# Fitting an antibody to an ArsR-type helix-turn-helix protein

The surface covered by this antibody ran across two helices, the loop between them and a neighbouring pair of strands, mixing charged side chains with nonpolar ones. It belonged to a bacterial HTH arsR-type domain-containing protein.

Target sequence: MVQYLSHRLDASFAALSDPTRRGVLEQLGYADASISDLAERFHMTLTGMKKHVSLLEAAGLVTTEKIGRVRICRLGRGMLDTEAAWIEQQRRIWTERFDALDAIVQELKQGDTQ

Starting antibody Fv: VH: QVQLQESGPGLVKPSETLSLTCTVSGFSIRSADLHWVRQAPGKGLEWLGVIRFAESIRYNTPFTSRLTISVDTSKNQFSLKLSSVTAADTAVYYCARLEAFILEHWGQGTLVTVSS VL: EIVLTQSPDFQSVTPKEKVTITCRASQSVGDNLHWYQQKPDQSPKLLIKHASTLNSGIPSRFSGSGSGTDFTLTINSLEAEDAATYYCQQLSPRGITFGQGTKLEIK

The two are predicted to dock like this:
């Protein structure tokens, strides 16, 4: 269970670490698109865009479907739920840590004035 | 050659249903993102809705109760029906294709007049 | 709904002069803002895509700039054939909206 969750997050964050792949996700938020439409939008070869889309699909961030001669790319249905949950948990932990540190600093300051 | 052409009656009586068909060529309707846009005389462009890849339909909010978009993949056509029309629905109606996130190809447009 | 507000609504212009048309979005559209030219009894014609990219076959006197909420179409050295109505258009997940249009006439 823990190993499976870590592997899934690794794939997602690796896929998201590239500005082109983040841009692809943003554009797919506006409309579904063929891989050739994405290649044109991002000014790259079809082969280059296929590699990006493959990494996004392997991470579950997009899906593809062949319709006739065209491969249509769509946002994945996971909605970044696992990724968002992990980030939000870290934000809560970080906030609690900094709040606890601030409280200690305030206690030390008040002790010094005495 | 990507081409789109609107067709249908030029005159519709009030309270009846406006019905138009867009015939496309140079591409398969199954692989396309296809839109309806209209323009009342002397007015601006108004987006009506979209059918994507012959499956997914979205309507502009003011039209959700009156507008139906449909497709006939065997004829490479998609259609618009607007019910309960009034004089306010008099407009030139365009079909258009979205490509690389842009409405690049438009039909010539067809005027529909709503009048007794 | 994302509202696009163009300015001005109408402008009478002299040939050879520079014309500036603005489009303001009610919320950010990134660079998903496009410009069209429409002459009487014709379909809209794409001029500028993604805020600043000139469409193929469009004269270089046309240019676009901006991102987010504030966008500009510029015509450097206006020609008589540029008399038309100009529209900005956005694409968002909720759909498409157009600006109200800017009509240019030649003096």
């Amino acid at each position: 269970m823990v190993q499976y969750l870590s592997h899934r997050l690794d794939a997602s964050f690796a896929a998201l670490s590239d500005p082109t792949r983040r841009g692809v996700l943003e554009q797919l938020g506006y409309a579904d698109a063929s891989i050739s439409d994405l290649a044109e939008r991002f000014h790259m070869t079809l082969t280059g865009m296929k590699k990006h889309v493959s990494l996004l699909e392997a991470a579950g961030l997009v899906t593809t479907e062949k319709i006739g001669r065209v491969r249509i790319c769509r946002l994945g249905r996971g909605m970044l739920d696992t990724e968002a949950a992990w980030i939000e948990q870290q934000r809560r932990i970080w906030t609690e840590r900094f709040d606890a540190l601030d409280a200690i600093v305030q206690e030390l300051k008040q002790g010094d004035t005495q | 050659q990507v081409q789109l052409q609107e067709s249908g009656p030029g005159l519709v009586k009030p309270s009846e249903t406006l019905s138009l068909t867009c015939t496309v060529s140079g591409f398969s309707i199954r692989s396309a993102d296809l839109h309806w846009v209209r323009q009342a005389p002397g007015k601006g462009l108004e987006w009506l809705g979209v059918i994507r890849f012959a499956e997914s339909i979205r309507y502009n909010t003011p039209f959700t109760s009156r507008l139906t978009i449909s497709v006939d993949t065997s004829k490479n056509q998609f259609s618009l029906k607007l019910s309960s029309v009034t004089a306010a629905d008099t407009a030139v109606y365009y079909c258009a294709r979205l490509e690389a996130f842009i409405l690049e190809h438009w039909g010539q447009g067809t005027l529909v007049t709503v009048s007794s | 709904e994302i509202v696009l507000t163009q300015s001005p609504d109408f402008q009478s212009v002299t040939p050879k002069e520079k014309v500036t048309i603005t489009c303001r979005a009610s919320q950010s559209v990134g660079d998903n803002l496009h410009w069209y030219q429409q002459k009487p009894d014709q379909s809209p014609k794409l001029l500028i895509k993604h805020a600043s990219t000139l469409n193929s076959g469009i004269p270089s006197r046309f240019s676009g700039s901006g991102s987010g909420t504030d966008f500009t179409l510029t015509i450097n050295s206006l020609e008589a054939e540029d008399a038309a109505t100009y529209y900005c258009q956005q694409l968002s997940p909720r759909g498409i909206t157009f600006g109200q249009g800017t009509k240019l006439e030649i003096k």

Every structure and every effect on binding described here was computed, not measured. Each step made one or more substitutions in the template, the best design up to that point. Antibody residues carry a VH or VL label, and unlabelled residues belong to the target. Numbering is sequential along each chain, with no antibody scheme applied.

## Around the target's loop and its flanking helices

The first step, VH D33K, reversed the charge of an aspartate that only grazed target Ala31 and Asp32. It was predicted to diminish binding, and the template was kept. The variant could not be placed reliably on the target, so the contacts did not explain why a lysine fared poorly near an acidic residue.

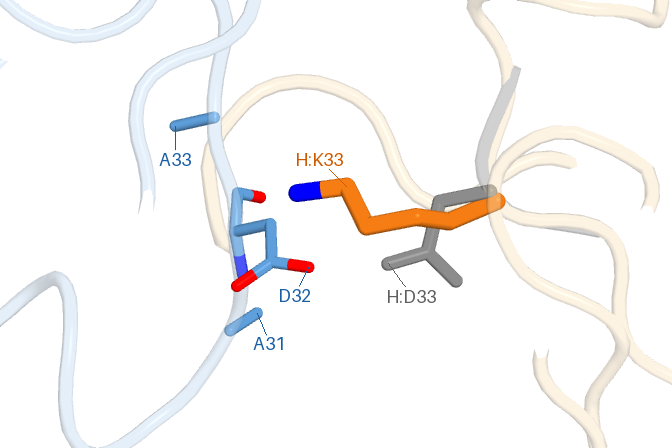
VH D33K is overlaid near target Ala31, Asp32 and Ala33, with the old side chain in gray, the new one in orange and the target residues in blue. Each close-up shows one of several predicted models, with close polar atoms joined by dashes; some don't hold up in repeat predictions, and the text doesn't count them.

Next came VH S31Y, VH E55D and VH A100S together. The serine had rested on target Val70, the glutamate had sat near the similarly charged Glu65, and the alanine had brushed Asp37 and Glu40. The trio was predicted to diminish binding and was dropped. No dependable bound structure emerged. Tyrosine may have been too bulky, and aspartate kept the negative charge, but no single substitution could be blamed.

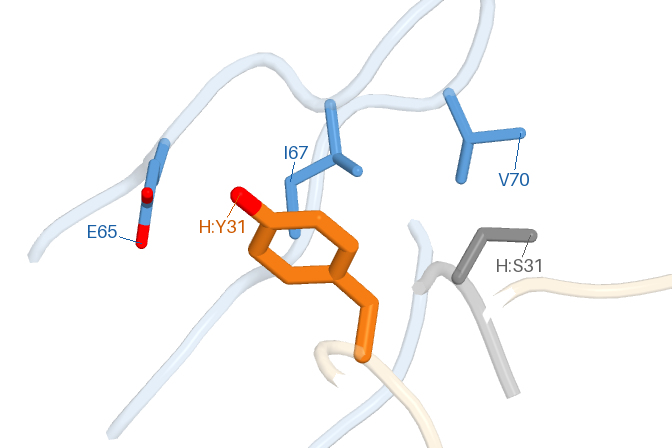
VH S31Y is shown beside target Glu65, Ile67 and Val70.

The third step combined VH L98F, VL N32P and VL P93R. VH Leu98 had scarcely reached target Ala31, while both VL residues had lain against Tyr30, with VL Asn32 also hydrogen bonding to Gln27. Predicted binding stayed about level, so the template stood.

The contacts shifted nonetheless. The phenylalanine settled on Ala31, and the arginine lay along Gly29, Tyr30 and Ala31, forming a salt bridge with Asp32 and hydrogen bonds to the backbone of Leu28 and Gly29. The proline still met Tyr30 but lost the bond to Gln27, which VL Asp31 picked up. Gains and losses may have cancelled.

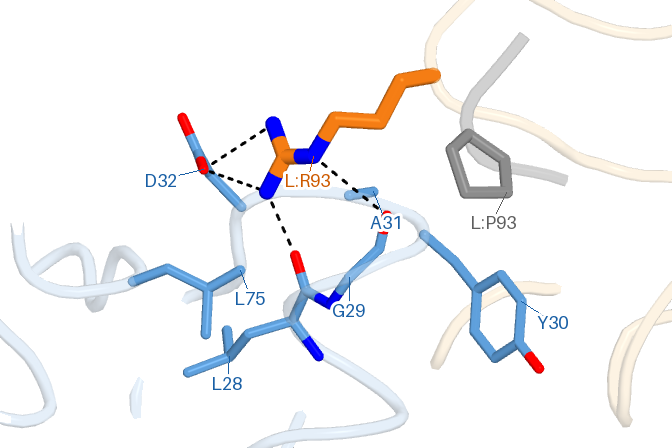
VL P93R appears with the target stretch from Leu28 to Asp32.

VH F101N replaced a CDR-H3 ring that had nestled among target Gln27, Ala31, Ala33, Leu38 and Arg41. This substitution was predicted to diminish binding sharply and was discarded. The variant had no trustworthy placement. A small polar amide probably could not replace a broad ring covering two alanines, a leucine and the carbon stems of the longer side chains.

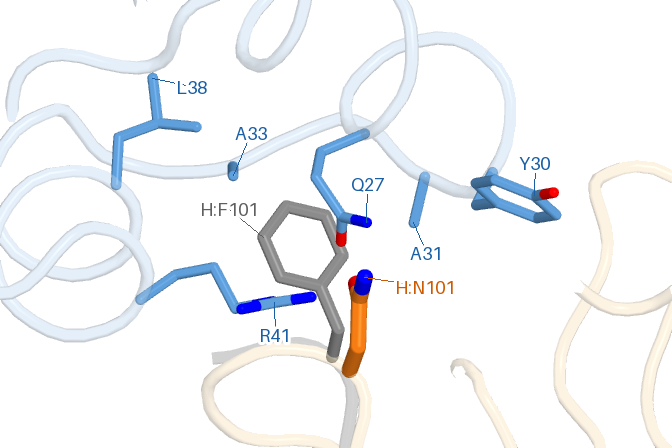
An overlay shows VH F101N among target Gln27, Ala31, Ala33, Leu38 and Arg41.

Another step joined VH S31D, at the contact with target Val70, to VL L91D and VL S92T. VL Leu91 had leaned on target Tyr30, which VL Ser92 only skimmed. Together they were predicted to diminish binding greatly, and none was retained. The bound arrangement was uncertain. Carboxylates are costly to strip of water, so placing two against a valine and an aromatic ring was a plausible cause, though their effects were not separated.

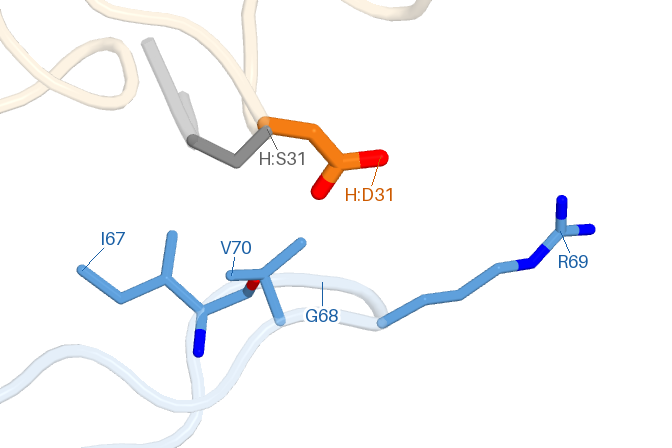
VH S31D is drawn next to target Ile67, Gly68, Arg69 and Val70.

VH R52L exchanged a CDR-H2 arginine lying against target Ala31 for leucine. The swap was predicted to diminish binding, so the arginine stayed. No reliable complex was available to explain this. Leucine would ordinarily suit an alanine neighbour, which suggested that the arginine's reach or charge mattered.

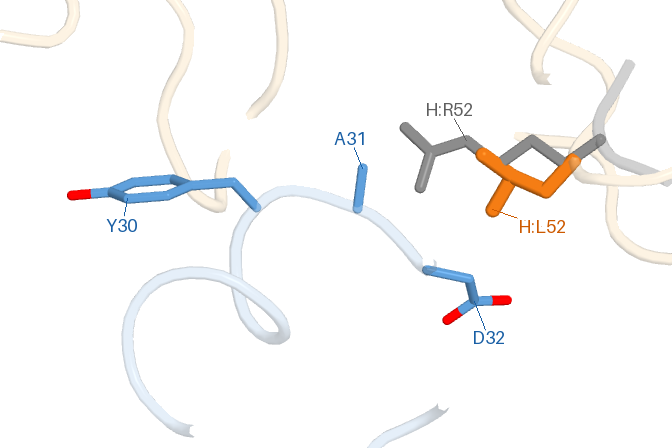
VH R52L is seen with target Tyr30, Ala31 and Asp32.

In CDR-L1, VL N32Y altered the asparagine that bonded to target Gln27 and touched Tyr30. Tyrosine was predicted to diminish binding and was not adopted. Its contacts could not be established, but the much larger side chain was probably unable to reproduce the amide's hydrogen bond.

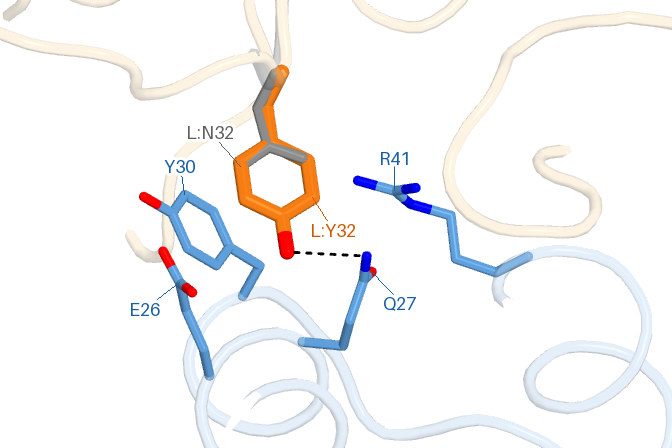
VL N32Y is shown near target Gln27, Tyr30 and Arg41.

VH R52G, VH F101L and VL D31F then arrived together. The arginine had touched target Ala31, the phenylalanine had covered the patch around Ala33 and Leu38, and the aspartate had formed a salt bridge with Arg41. The combination was predicted to diminish binding severely and was set aside. No convincing complex was obtained. Losing a long side chain, an aromatic ring and a charge pair at once probably removed too much, with each one's share unknown.

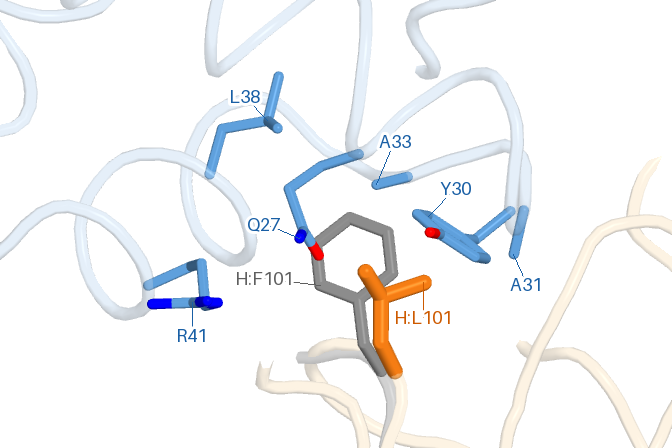
VH F101L is overlaid among target Gln27, Ala31, Ala33, Leu38 and Arg41.

## The acidic flanks and the patch between them

The ninth step introduced VH E55R, VH S56D and VH E99R. VH Glu55 had faced target Glu65, VH Ser56 had made no lasting contact, and VH Glu99 had just reached Asp37. The set was predicted to boost binding and became the template.

VH Arg55 now formed a salt bridge with Glu65, although it also approached the positive Arg74, which VH Asp56 lightly touched. VH Arg99 paired with Glu40. Better charge matching on both the strand and the helix was the likely reason, with the credit belonging to the group.

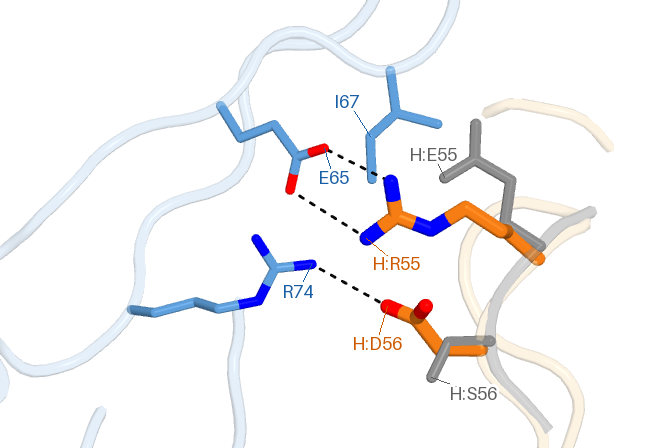
An overlay shows VH E55R and VH S56D beside target Glu65, Ile67 and Arg74.

On this template, VH F101Q changed the ring seated among target Gln27, Ala31, Ala33, Leu38 and Arg41. Glutamine was predicted to diminish binding steeply, and phenylalanine remained. The variant could not be positioned with confidence. Since both amides fared badly, extra length seemed no remedy for the loss of a large nonpolar surface.

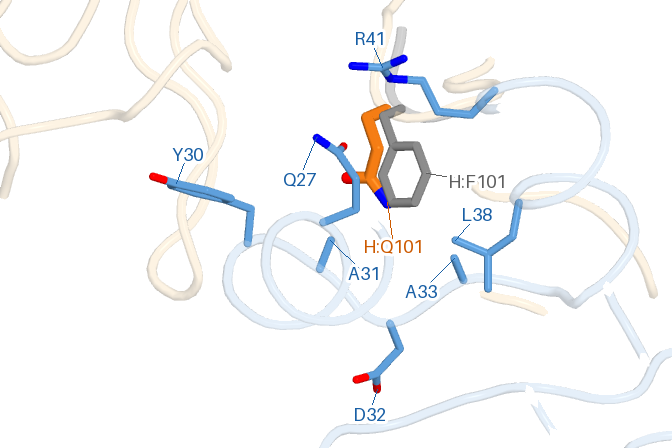
VH F101Q appears amid target Gln27, Ala31, Ala33, Leu38 and Arg41.

VL N32L put a similarly sized nonpolar residue in place of the asparagine contacting target Gln27 and Tyr30. It was predicted to diminish binding and was left behind. Leucine preserved the contact with Tyr30 but could not hydrogen bond to Gln27. That bond probably mattered: tyrosine had also fared poorly here, whereas proline was tolerated in a combination where VL Asp31 supplied it.

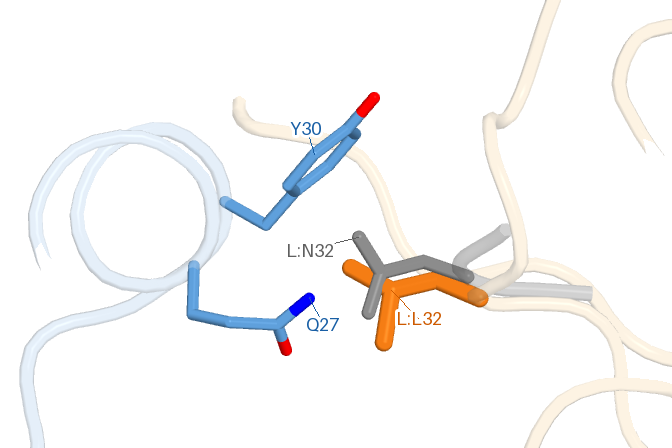
VL N32L is drawn with target Gln27 and Tyr30.

VH E104R reversed the charge of a CDR-H3 glutamate lying close to target Glu40. This single substitution was predicted to boost binding and was carried into the template. The arginine formed a salt bridge with Glu40, while Asp37 gained a salt bridge from VH Arg99 and a hydrogen bond from the backbone of VH Ala100. Turning repulsion into attraction apparently helped the loop settle against the helix.

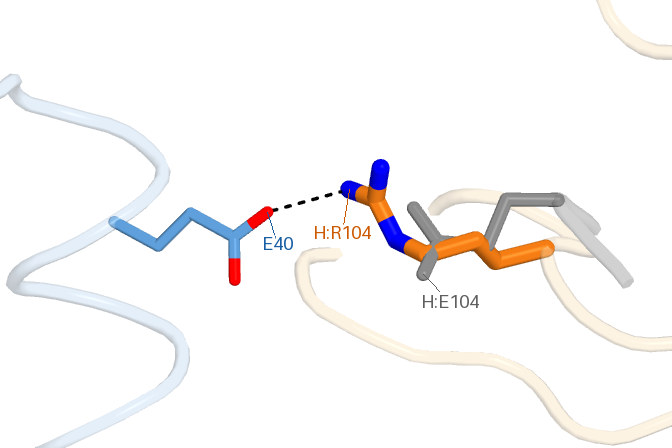
VH E104R is shown opposite target Glu40.

## Across the strands and helices

VH F53T placed a small polar residue where a CDR-H2 phenylalanine had pressed against target Asp32, Ile67 and Ile72. It was predicted to boost binding greatly, and the variant became the template.

Threonine stayed in contact with Asp32 and Ile72 and added hydrogen bonds to Asp32 and Arg74. Nearby, VH Arg30 gained a salt bridge with Glu65 and a contact with Ile67, VH Ser31 reached Ile72, and VH Asp56 no longer sat close to the negative Asp32. A hydroxyl and a methyl group probably suited this partly polar spot better than a ring, and the smaller size may have let CDR-H1 approach the strands.

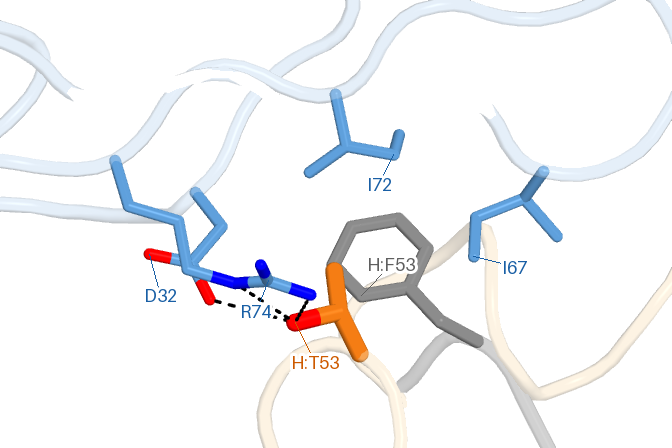
VH F53T is seen among target Asp32, Ile67, Ile72 and Arg74.

VH R99E restored the original glutamate in place of the arginine that bridged to target Asp37 and Glu40. Binding was predicted to hold roughly steady, and the template kept its arginine. The glutamate lost both bridges and sat near the like charge of Asp37, and VH Ser31 slipped off Val70. However, VL Lys49 gained a salt bridge with Glu40 and, along with VH Arg104, may have compensated.

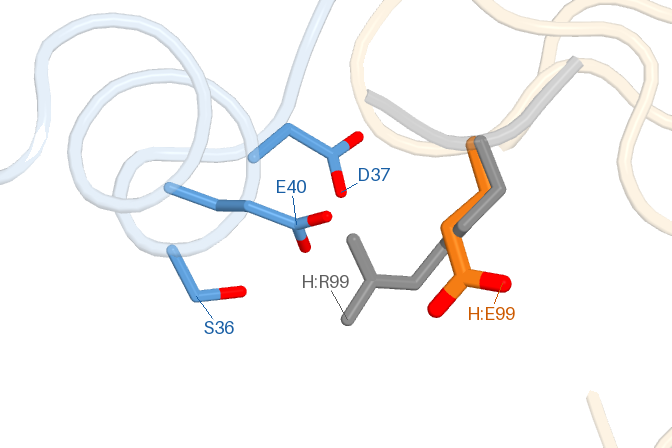
VH R99E appears beside target Ser36, Asp37 and Glu40.

VL S92A removed the hydroxyl from a CDR-L3 serine at the fringe of target Tyr30. Predicted binding was essentially unchanged, so serine stayed. Alanine made the same glancing contact, suggesting that the hydroxyl contributed little. Elsewhere, VH Ser31 again lost touch with Val70.

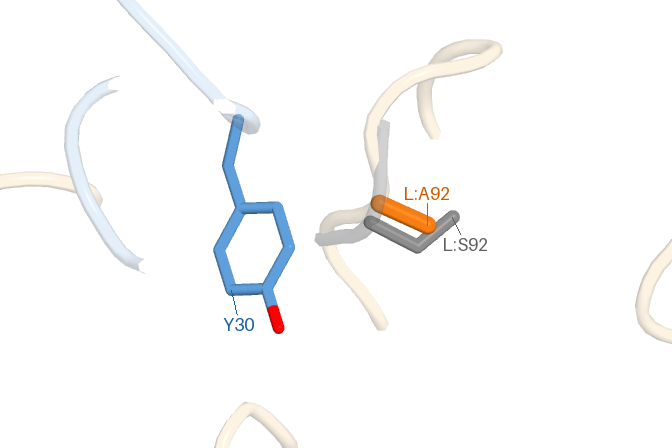
VL S92A is drawn next to target Tyr30.

VH S31T added a methyl group to the serine resting on target Ile67, Val70 and Ile72. It was predicted to leave binding much the same and was not taken up. Threonine met the same three residues, so the site appeared to accept either small hydroxyl-bearing side chain.

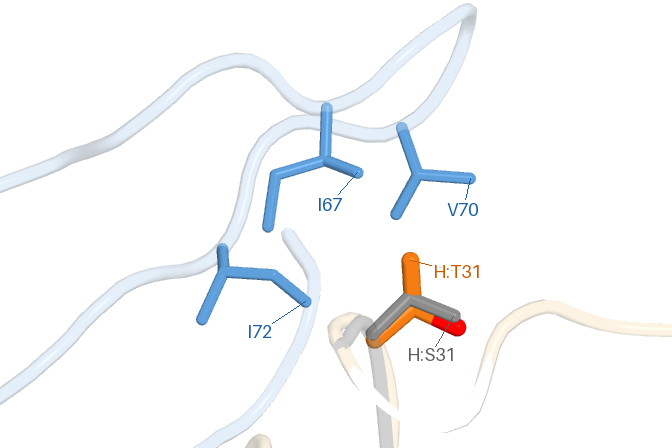
VH S31T is shown against target Ile67, Val70 and Ile72.

## The whole interface

The best design was the template established by VH F53T, which also carried VH E55R, S56D, E99R and E104R, with VL unchanged. Its interface was modelled with confidence, and it was predicted to bind far better than the starting antibody.

Final design: VH: QVQLQESGPGLVKPSETLSLTCTVSGFSIRSADLHWVRQAPGKGLEWLGVIRTARDIRYNTPFTSRLTISVDTSKNQFSLKLSSVTAADTAVYYCARLRAFILRHWGQGTLVTVSS VL: EIVLTQSPDFQSVTPKEKVTITCRASQSVGDNLHWYQQKPDQSPKLLIKHASTLNSGIPSRFSGSGSGTDFTLTINSLEAEDAATYYCQQLSPRGITFGQGTKLEIK

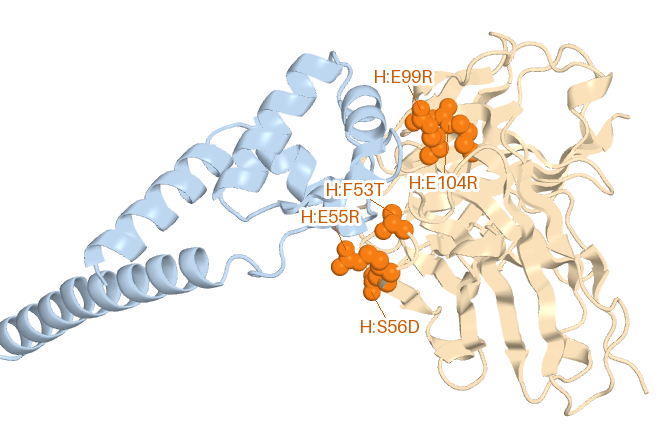
The whole final complex is shown with the target in pale blue, the antibody in pale orange and the side chains that differ from the start as orange spheres.

At the helices, the predictions favored a large nonpolar ring at VH 101 over target Ala31, Ala33 and Leu38, and a hydrogen-bonding partner for Gln27, supplied by VL Asn32. VL Leu91 and VL Pro93 lay against Tyr30, while VL Asp31 and VL His50 held Arg41, although none of these four was tested alone.

Along the acidic flanks, the predictions favored positive charge, most clearly arginine at VH 104 facing Glu40 and, as part of a group, arginine at VH 55 facing Glu65. VH 99 accepted either charge in the later template. Beside Asp32 and the strands, they favored a small hydrogen-bonding threonine at VH 53, with serine or threonine at VH 31.

The predictions argued against polar amides at VH 101, phenylalanine at VH 53, glutamate at VH 104, and leucine or tyrosine at VL 32. They also favored keeping VH Asp33 over lysine and VH Arg52 over leucine, so even residues with few visible contacts were not always free to change.